The target was a DUF5643 domain-containing protein from Clostridium: MLKIDTKEIKLNNSFTLENGEKIILEKYTSNALGQNIFCRVENYNKNESYDIALRGTDDLGNKVGFFMKRSSKDSMVLRYSNIDRNLDENAKELILTPYAVKFPEQGGKLSNDFEQVGEEFKISLE

The starting binder was this nanobody, numbered sequentially along its chain: QVQLVESGGGSVQPGESLRLSCQASGRISSFLSVAWYRQAPGKQRELVARILSDGETYYGDSAWGRFTISRDNTRNTVYLQMTSLNVEDTAVYYCNGYIPESPGSGWPDSYWGRGTQVTVSS

Backbone model:
């Protein structure tokens, strides 16, 4: 059985959606299977759901993003989106801005209009 | 643009099974993830299951042990096999895809189908 070494970094960032839900980033993890950000959700409001993305760069100038992999009423996991390649192993800092878009009400045609919902923040990877 | 089309919904009795299908325009193997969500009247849309491009799967609490998400690359389709259905599974089921196709933005984006109704009634 292969062991997977996991780096964990405590986070203390949050942002609030228009429906009043607060997303609190608690932990970043990194291992051979990828990178994840674990969030707690303080469920303040009713029946509006949002898709969430974090977008930005690392300190080397590479594009960095996370998409919503899992969600529930009280928790959420955002996963590194390896569009081109894996996260640069020499990256020491992620500079990220939170974006969101409301789930479409009738399940009709998609929306690709993610809008900024919080301030830029940094995650130190060291 | 990308379109996601669900099929396989319908009316069934408790204890029966259904298989939902989600087909994207273009190849599904180019996605980052495909997920099934559901929404019952008056409730938030909730994650049922998700499959990532590398095959990793995740299930919401409501699906535990009863539903299976899978991908058939030869048919460019993602399935949700639902078994042991009960009345609480009645909802509109939506396919959600994270597709890396945003020429203007350069970021993957979220796409949703129109949904398919599943009704479980005794």
């Amino acid at each position: 059985m292969l062991k997977i070494d996991t780096k964990e970094i405590k986070l203390n960032n949050s942002f609030t959606l228009e429906n009043g839900e607060k997303i609190i980033l608690e932990k970043y993890t990194s291992n051979a299977l990828g990178q994840n950000i674990f969030c707690r959700v303080e469920n303040y409001n009713k029946n509006e759901s949002y898709d969430i993305a974090l977008r930005g760069t690392d300190d080397l100038g590479n594009k960095v993003g996370f998409f919503m992999k899992r969600s529930s009423k009280d928790s959420m996991v955002l996963r590194y989106s390896n569009i081109d390649r894996n996260l640069d192993e020499n990256a020491k800092e992620l500079i990220l801005t939170p974006y969101a878009v409301k789930f479409p009400e009738q399940g009709g045609k998609l929306s690709n209009d993610f809008e900024q919902v919080g301030e830029e923040f940094k995650i130190s990877l060291e | 643009q990308v379109q996601l089309v669900e099929s396989g919904g319908g009316s069934v009795q408790p204890g029966e099974s259904l298989r939902l299908s989600c087909q994207a325009s273009g190849r599904i193997s180019s996605f980052l993830s495909v997920a099934w969500y559901r929404q019952a009247p008056g409730k938030q849309r909730e994650l049922v299951a998700r499959i990532l491009s590398d095959g990793e799967t995740y299930y919401g609490d409501s699906a535990w042990g009863r539903f299976t998400i899978s991908r058939d690359n030869t048919r460019n389709t993602v399935y949700l096999q639902m078994t042991s259905l009960n009345v609480e599974d009645t909802a509109v089921y939506y396919c959600n895809g994270y597709i890396p196709e945003s020429p203007g933005s350069g970021w993957p984006d979220s796409y949703w189908g129109r949904g398919t109704q599943v009704t479980v009634s005794s």

Every structure and binding outcome here was predicted by a model, and none was measured in an assay.

## Mutant 1: D54Q and Y58R

In the binder's CDR2, D54 formed a salt bridge with the target's R79, while Y58 lay against the target's K69 and hydrogen-bonded to it. Together, D54Q and Y58R sharply lowered predicted affinity. The model could not place this mutant reliably, but removing an acid and adding a base probably suited those two positive partners poorly.

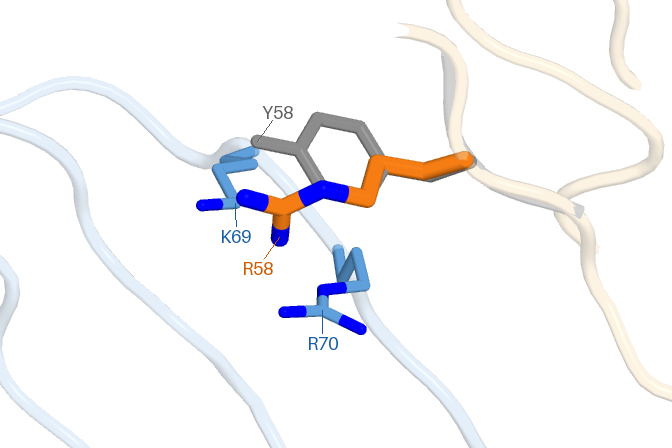
Y58R laid onto the earlier design's pose, with the old side chain gray, the new one orange and target residues K69 and R70 blue. Here and below, any dashes link polar atoms that lie close in one sampled model; some don't hold up in repeat predictions, and the text doesn't count them.

## Mutant 2: L32D and D109N

L32 in CDR1 only brushed the target's F67 and S81, and D109 in CDR3 grazed the target's S111 and N112. The predicted verdict on L32D with D109N was improved binding, making this the incumbent, the best design so far. D32 met the target's F67 and I83 and hydrogen-bonded to its S81, while N109 settled against its N112. Either closer fit could explain the gain.

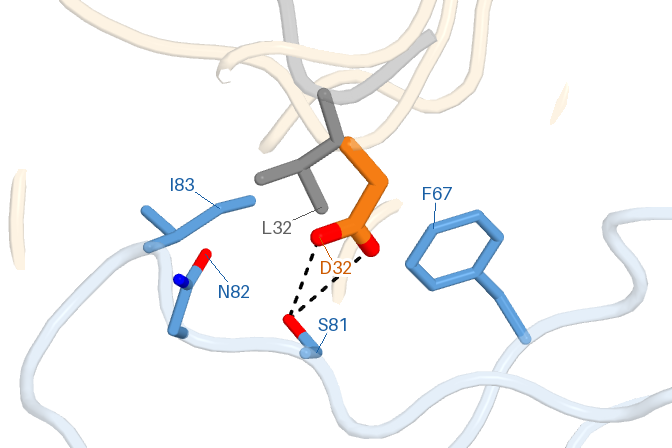
L32D beside target residues F67, S81, N82 and I83.

## Mutant 3: R50Y and P108A

R50 in CDR2 rested on the target's K69 and hydrogen-bonded to its backbone. In CDR3, the backbone of P108 bonded to the target's R55. Swapping in R50Y and P108A left a far weaker predicted binder than the incumbent. No dependable pose emerged, so the contacts could not show which swap mattered.

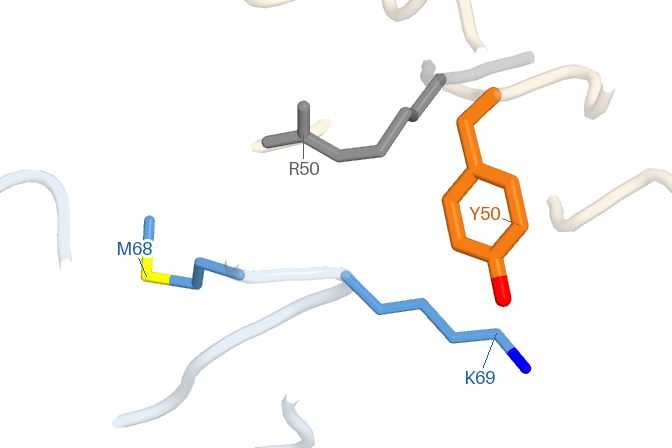
R50Y with target residues M68 and K69.

## Mutant 4: P108F and N109D

P108F replaced that same proline, and N109D restored the original aspartate where asparagine had touched the target's N112. In the model, this mutant engaged the target more strongly than the incumbent and took its place.

F108 kept the backbone bond to the target's R55 and nestled against its A53, F67 and F114. D109 gained a salt bridge to the target's K109 and a hydrogen bond to its S111. Covering a hydrophobic patch with an aromatic ring plausibly helped, though the swaps were not tested separately.

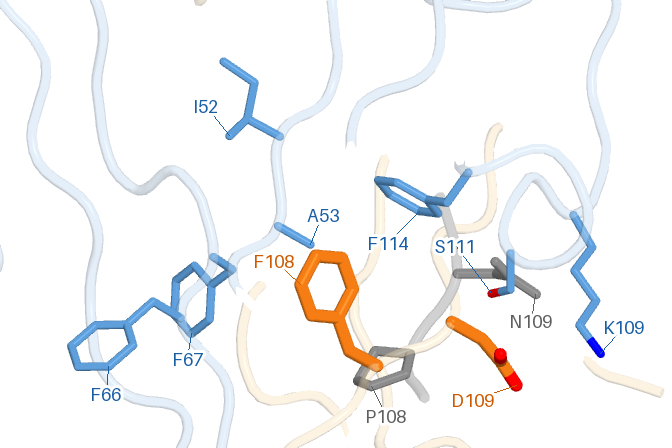
P108F and N109D among target residues I52, A53, F66, F67, K109, S111 and F114.

## Mutant 5: L52A and G106P

L52 in CDR2 leaned on the target's F67 and R79, while G106 in CDR3 made backbone hydrogen bonds with the target's K63 and G65. Following L52A and G106P, the target was predicted to be bound far worse than by the incumbent.

A52 scarcely reached the target's R79. P106 traded the glycine's bonds for contact with the target's K63 and V64 and a backbone bond to its S81, which the binder's D32 no longer touched. Shortening the leucine beside an aromatic ring may have been costly.

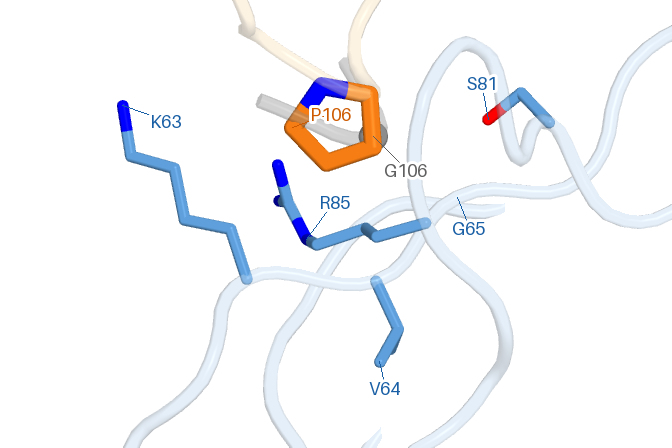
G106P near target residues K63, V64, G65, S81 and R85.

## Mutant 6: R50D and S53M

In the incumbent's CDR2, R50 hydrogen-bonded to the target's backbone at M68 and K69, and S53 touched the target's I83. R50D and S53M cut computed affinity steeply. M53 kept its contact, but D50 found no stable partner, and the binder's D54 lost its salt bridge. Aspartate is short and cannot donate hydrogen bonds as arginine does, which likely contributed.

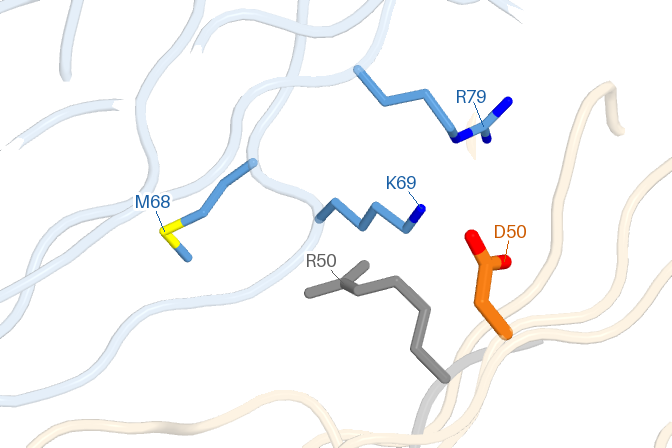
R50D with target residues M68, K69 and R79.

## Mutant 7: D54S and G106P

Here G106P, at the glycine paired with the target's backbone, came with D54S, at the acid facing the target's R79. The model's verdict was reduced binding. S54 held no lasting contact, although the binder's E56 took over the salt bridge. P106 again lay on the target's K63 and V64, and the binder's D32 again let go of the target's S81. Either disturbance could have mattered.

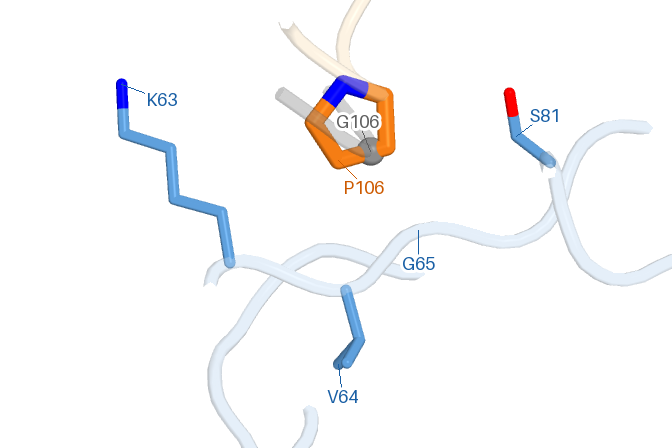
G106P beside target residues K63, V64, G65 and S81.

## Mutant 8: D54E and Y111A

D54E lengthened the acid paired with the target's R79, and Y111A removed a CDR3 ring resting on the target's K109. These swaps left a weaker predicted binder. E54 preserved the salt bridge, whereas A111 only skimmed the target's K109 and L110. Lost aromatic packing seemed the likelier cause, though contacts also shifted at the binder's D32 and L52.

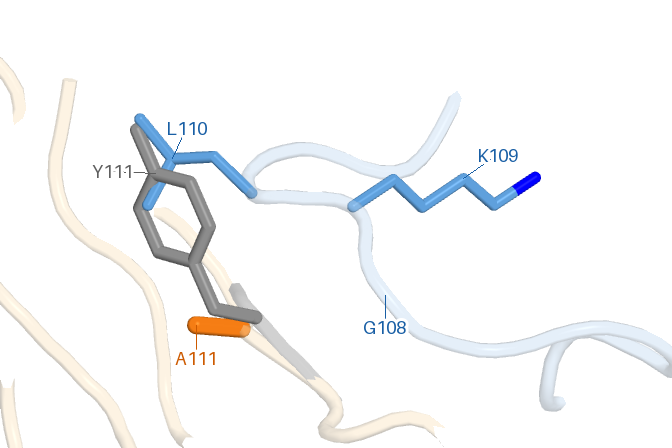
Y111A with target residues G108, K109 and L110.

## Mutant 9: R50Y and Y98F

R50 held the target's backbone at M68 and K69, while Y98 in CDR3 sat against the target's D51 and F67, hydrogen-bonding to the aspartate. With R50Y and Y98F, the binder was predicted to engage the target far less strongly than the incumbent. Its pose was uncertain, but losing both the arginine's and the tyrosine's hydrogen bonds was a plausible reason.

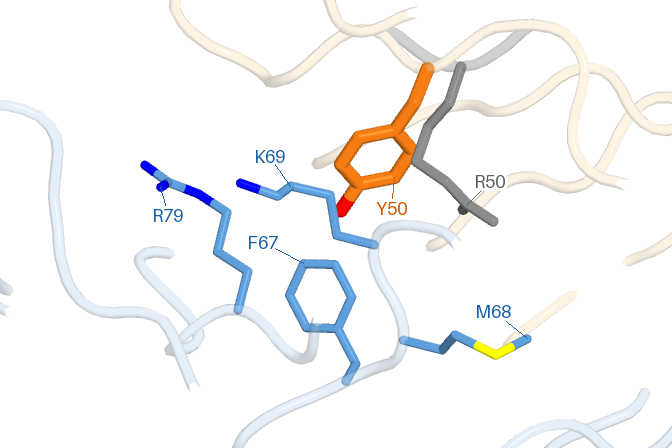
R50Y near target residues F67, M68, K69 and R79.

## Mutant 10: S29W, G106N and Y111E

S29 in CDR1 just reached the target's I83, G106 paired with the target's backbone, and Y111 covered the target's K109. Following S29W, G106N and Y111E, modelled binding was much worse.

W29 remained peripheral, and E111 hardly met the lysine despite its complementary charge. N106 hydrogen-bonded instead to the target's Y80, S81 and R85. Those new bonds apparently could not offset the lost contacts.

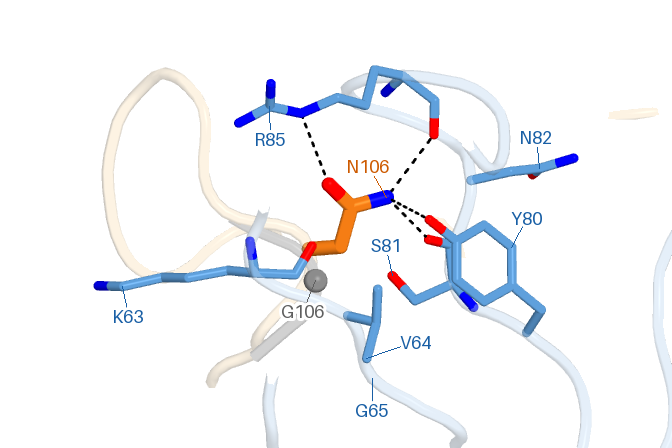
G106N among target residues K63, V64, G65, Y80, S81, N82 and R85.

## Mutant 11: Y98F, P103S and S110N

In CDR3, Y98 and S110 both hydrogen-bonded to the target's D51, and the serine's backbone also bonded to the target's L110 and S111. P103 only grazed the target's D84. Y98F, P103S and S110N together lowered predicted affinity greatly. There was no trustworthy pose to inspect, but removing both hydroxyls that served one aspartate was a reasonable suspect.

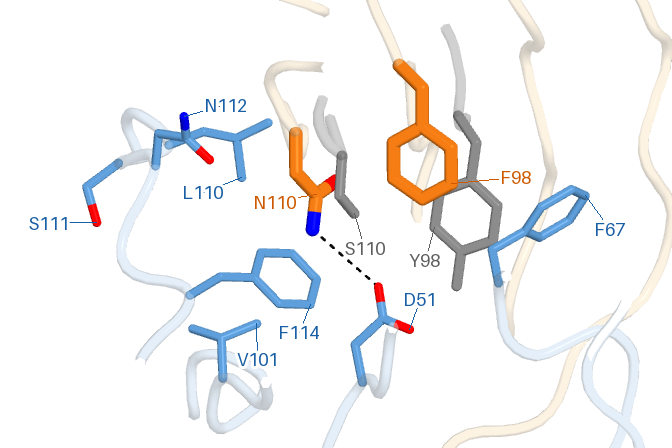
S110N and Y98F with target residues D51, F67, V101, L110, S111, N112 and F114.

## Mutant 12: S29F and S110F

S29F and S110F put rings in place of two serines, one at the fringe of the target's I83 and one bonded to its D51. The computed verdict was greatly reduced binding. F29 still made little contact. F110 packed against the target's V101, L110 and F114 but lost the serine's hydrogen bonds, suggesting that a small polar group was worth more here than hydrophobic bulk.

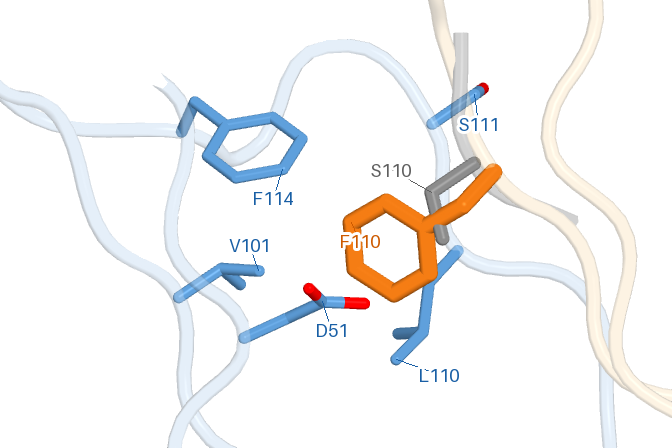
S110F among target residues D51, V101, L110, S111 and F114.

## Mutant 13: N96L and Y98P

N96 in CDR3 lay at the edge of the target's D51, the hydrogen-bond partner of the binder's Y98. Swapping in N96L and Y98P produced a much weaker binder in the model. L96 reached the target's F103 and P98 still touched its F67, but neither engaged the aspartate. That loss probably hurt, and proline may also have strained the backbone.

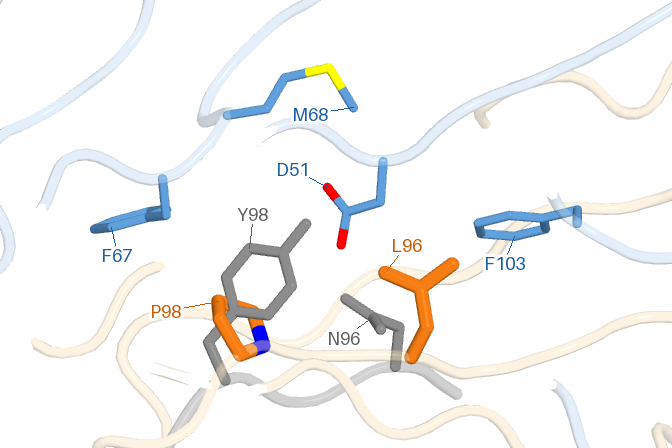
Y98P and N96L with target residues D51, F67, M68 and F103.

## Mutant 14: D32L, P100L and G106P

D32 touched the target's F67, S81 and I83, hydrogen-bonding to the last two. P100 in CDR3 also rested on that isoleucine, and G106 paired with the target's K63 and G65. The mutant carrying D32L, P100L and G106P was predicted to engage the target more strongly and became the incumbent.

L32 covered the same three residues without hydrogen bonds, and L100 stayed on the target's I83. P106 lay on the target's K63 and V64 and bonded through its backbone to the target's S81. Both earlier G106P mutants had pulled the binder's D32 off that serine, so proline may have suited a leucine at 32 better. Those mutants also altered CDR2, however, and no single swap could be credited.

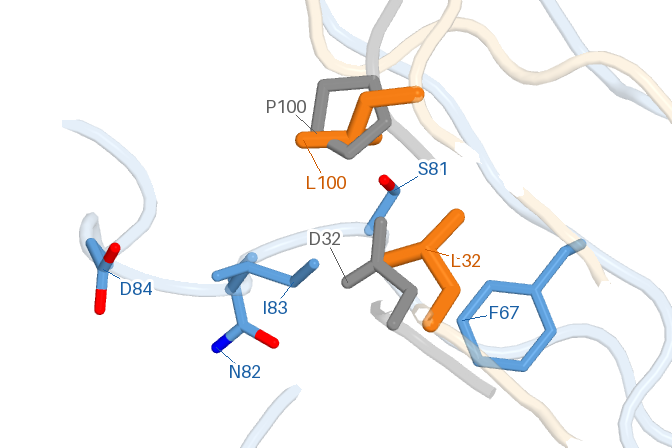
D32L and P100L beside target residues F67, S81, N82, I83 and D84.

## Mutant 15: P106G and F108Y

P106G removed the proline lying on the target's K63 and V64, and F108Y added a hydroxyl to the ring touching its A53, F67 and F114. After these swaps, the target was expected to be bound far worse than by the incumbent.

G106 made a backbone bond to the target's K63, while Y108 left the hydrophobic patch and touched the target's I83. The patch may have rejected the hydroxyl, and glycine may have loosened the loop.

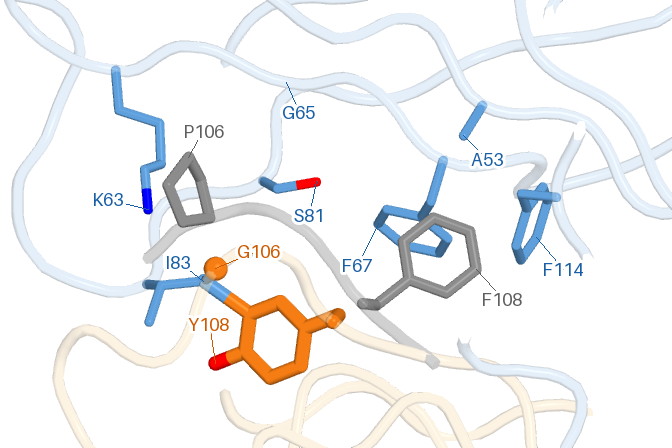
F108Y and P106G with target residues A53, K63, G65, F67, S81, I83 and F114.

## Mutant 16: S105G and F108W

S105 in CDR3 made only glancing contact with the target's K63, while F108 occupied the hydrophobic patch. S105G and F108W lowered predicted affinity. G105 stayed marginal and W108 kept the phenylalanine's partners, but the binder's P106 and W107 lost hydrogen bonds to the target's S81 and V64, respectively. The larger ring perhaps nudged the loop aside.

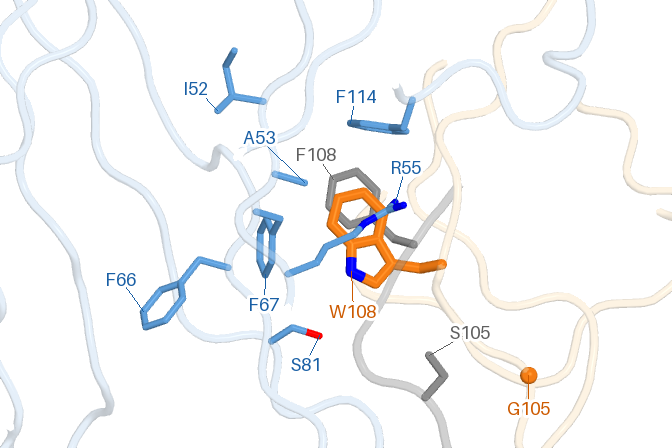
F108W and S105G among target residues I52, A53, R55, F66, F67, S81 and F114.

## What the predictions favored

Mutant 14 was the best design, with a confidently modelled interface and far better predicted binding than the start. Positions 32 and 109 had returned to their original residues, leaving P100L, G106P and P108F as the net swaps.

Its sequence was: QVQLVESGGGSVQPGESLRLSCQASGRISSFLSVAWYRQAPGKQRELVARILSDGETYYGDSAWGRFTISRDNTRNTVYLQMTSLNVEDTAVYYCNGYILESPGSPWFDSYWGRGTQVTVSS

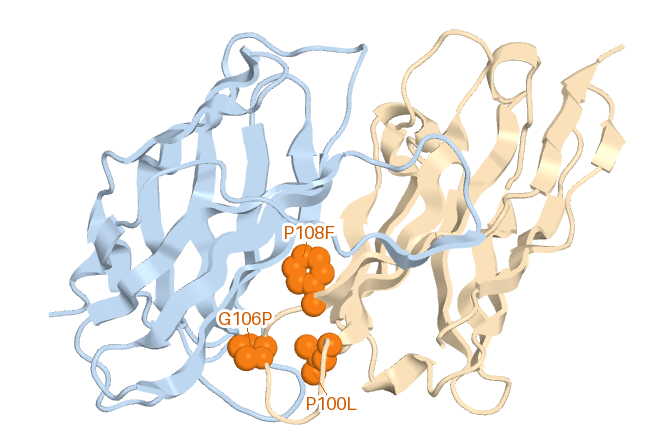
The final complex, with the target pale blue, the binder pale orange and side chains that differ from the start as orange spheres.

The predictions favored hydrophobic cover around the target's F67 and I83, supplied by the binder's L32, L52, L100 and F108. Designs with phenylalanine at 108 fared better than those with tyrosine or tryptophan. Nearby, the binder's P106 and W107 lay along the target's K63 and V64, while framework residues Y37, R45 and W112, never varied, gathered around the target's F103.

The favored polar contacts were specific: arginine at 50 for the target's backbone at K69, tyrosine at 58 against that lysine, an acid at 54 for the target's R79, and the hydroxyls of Y98 and S110 for its D51. Because swaps always came in groups, each preference remained an inference. Still, the predictions argued against replacing R50, removing those hydroxyls or the charge at 54, trimming L52 or Y111, or putting bulk at 110.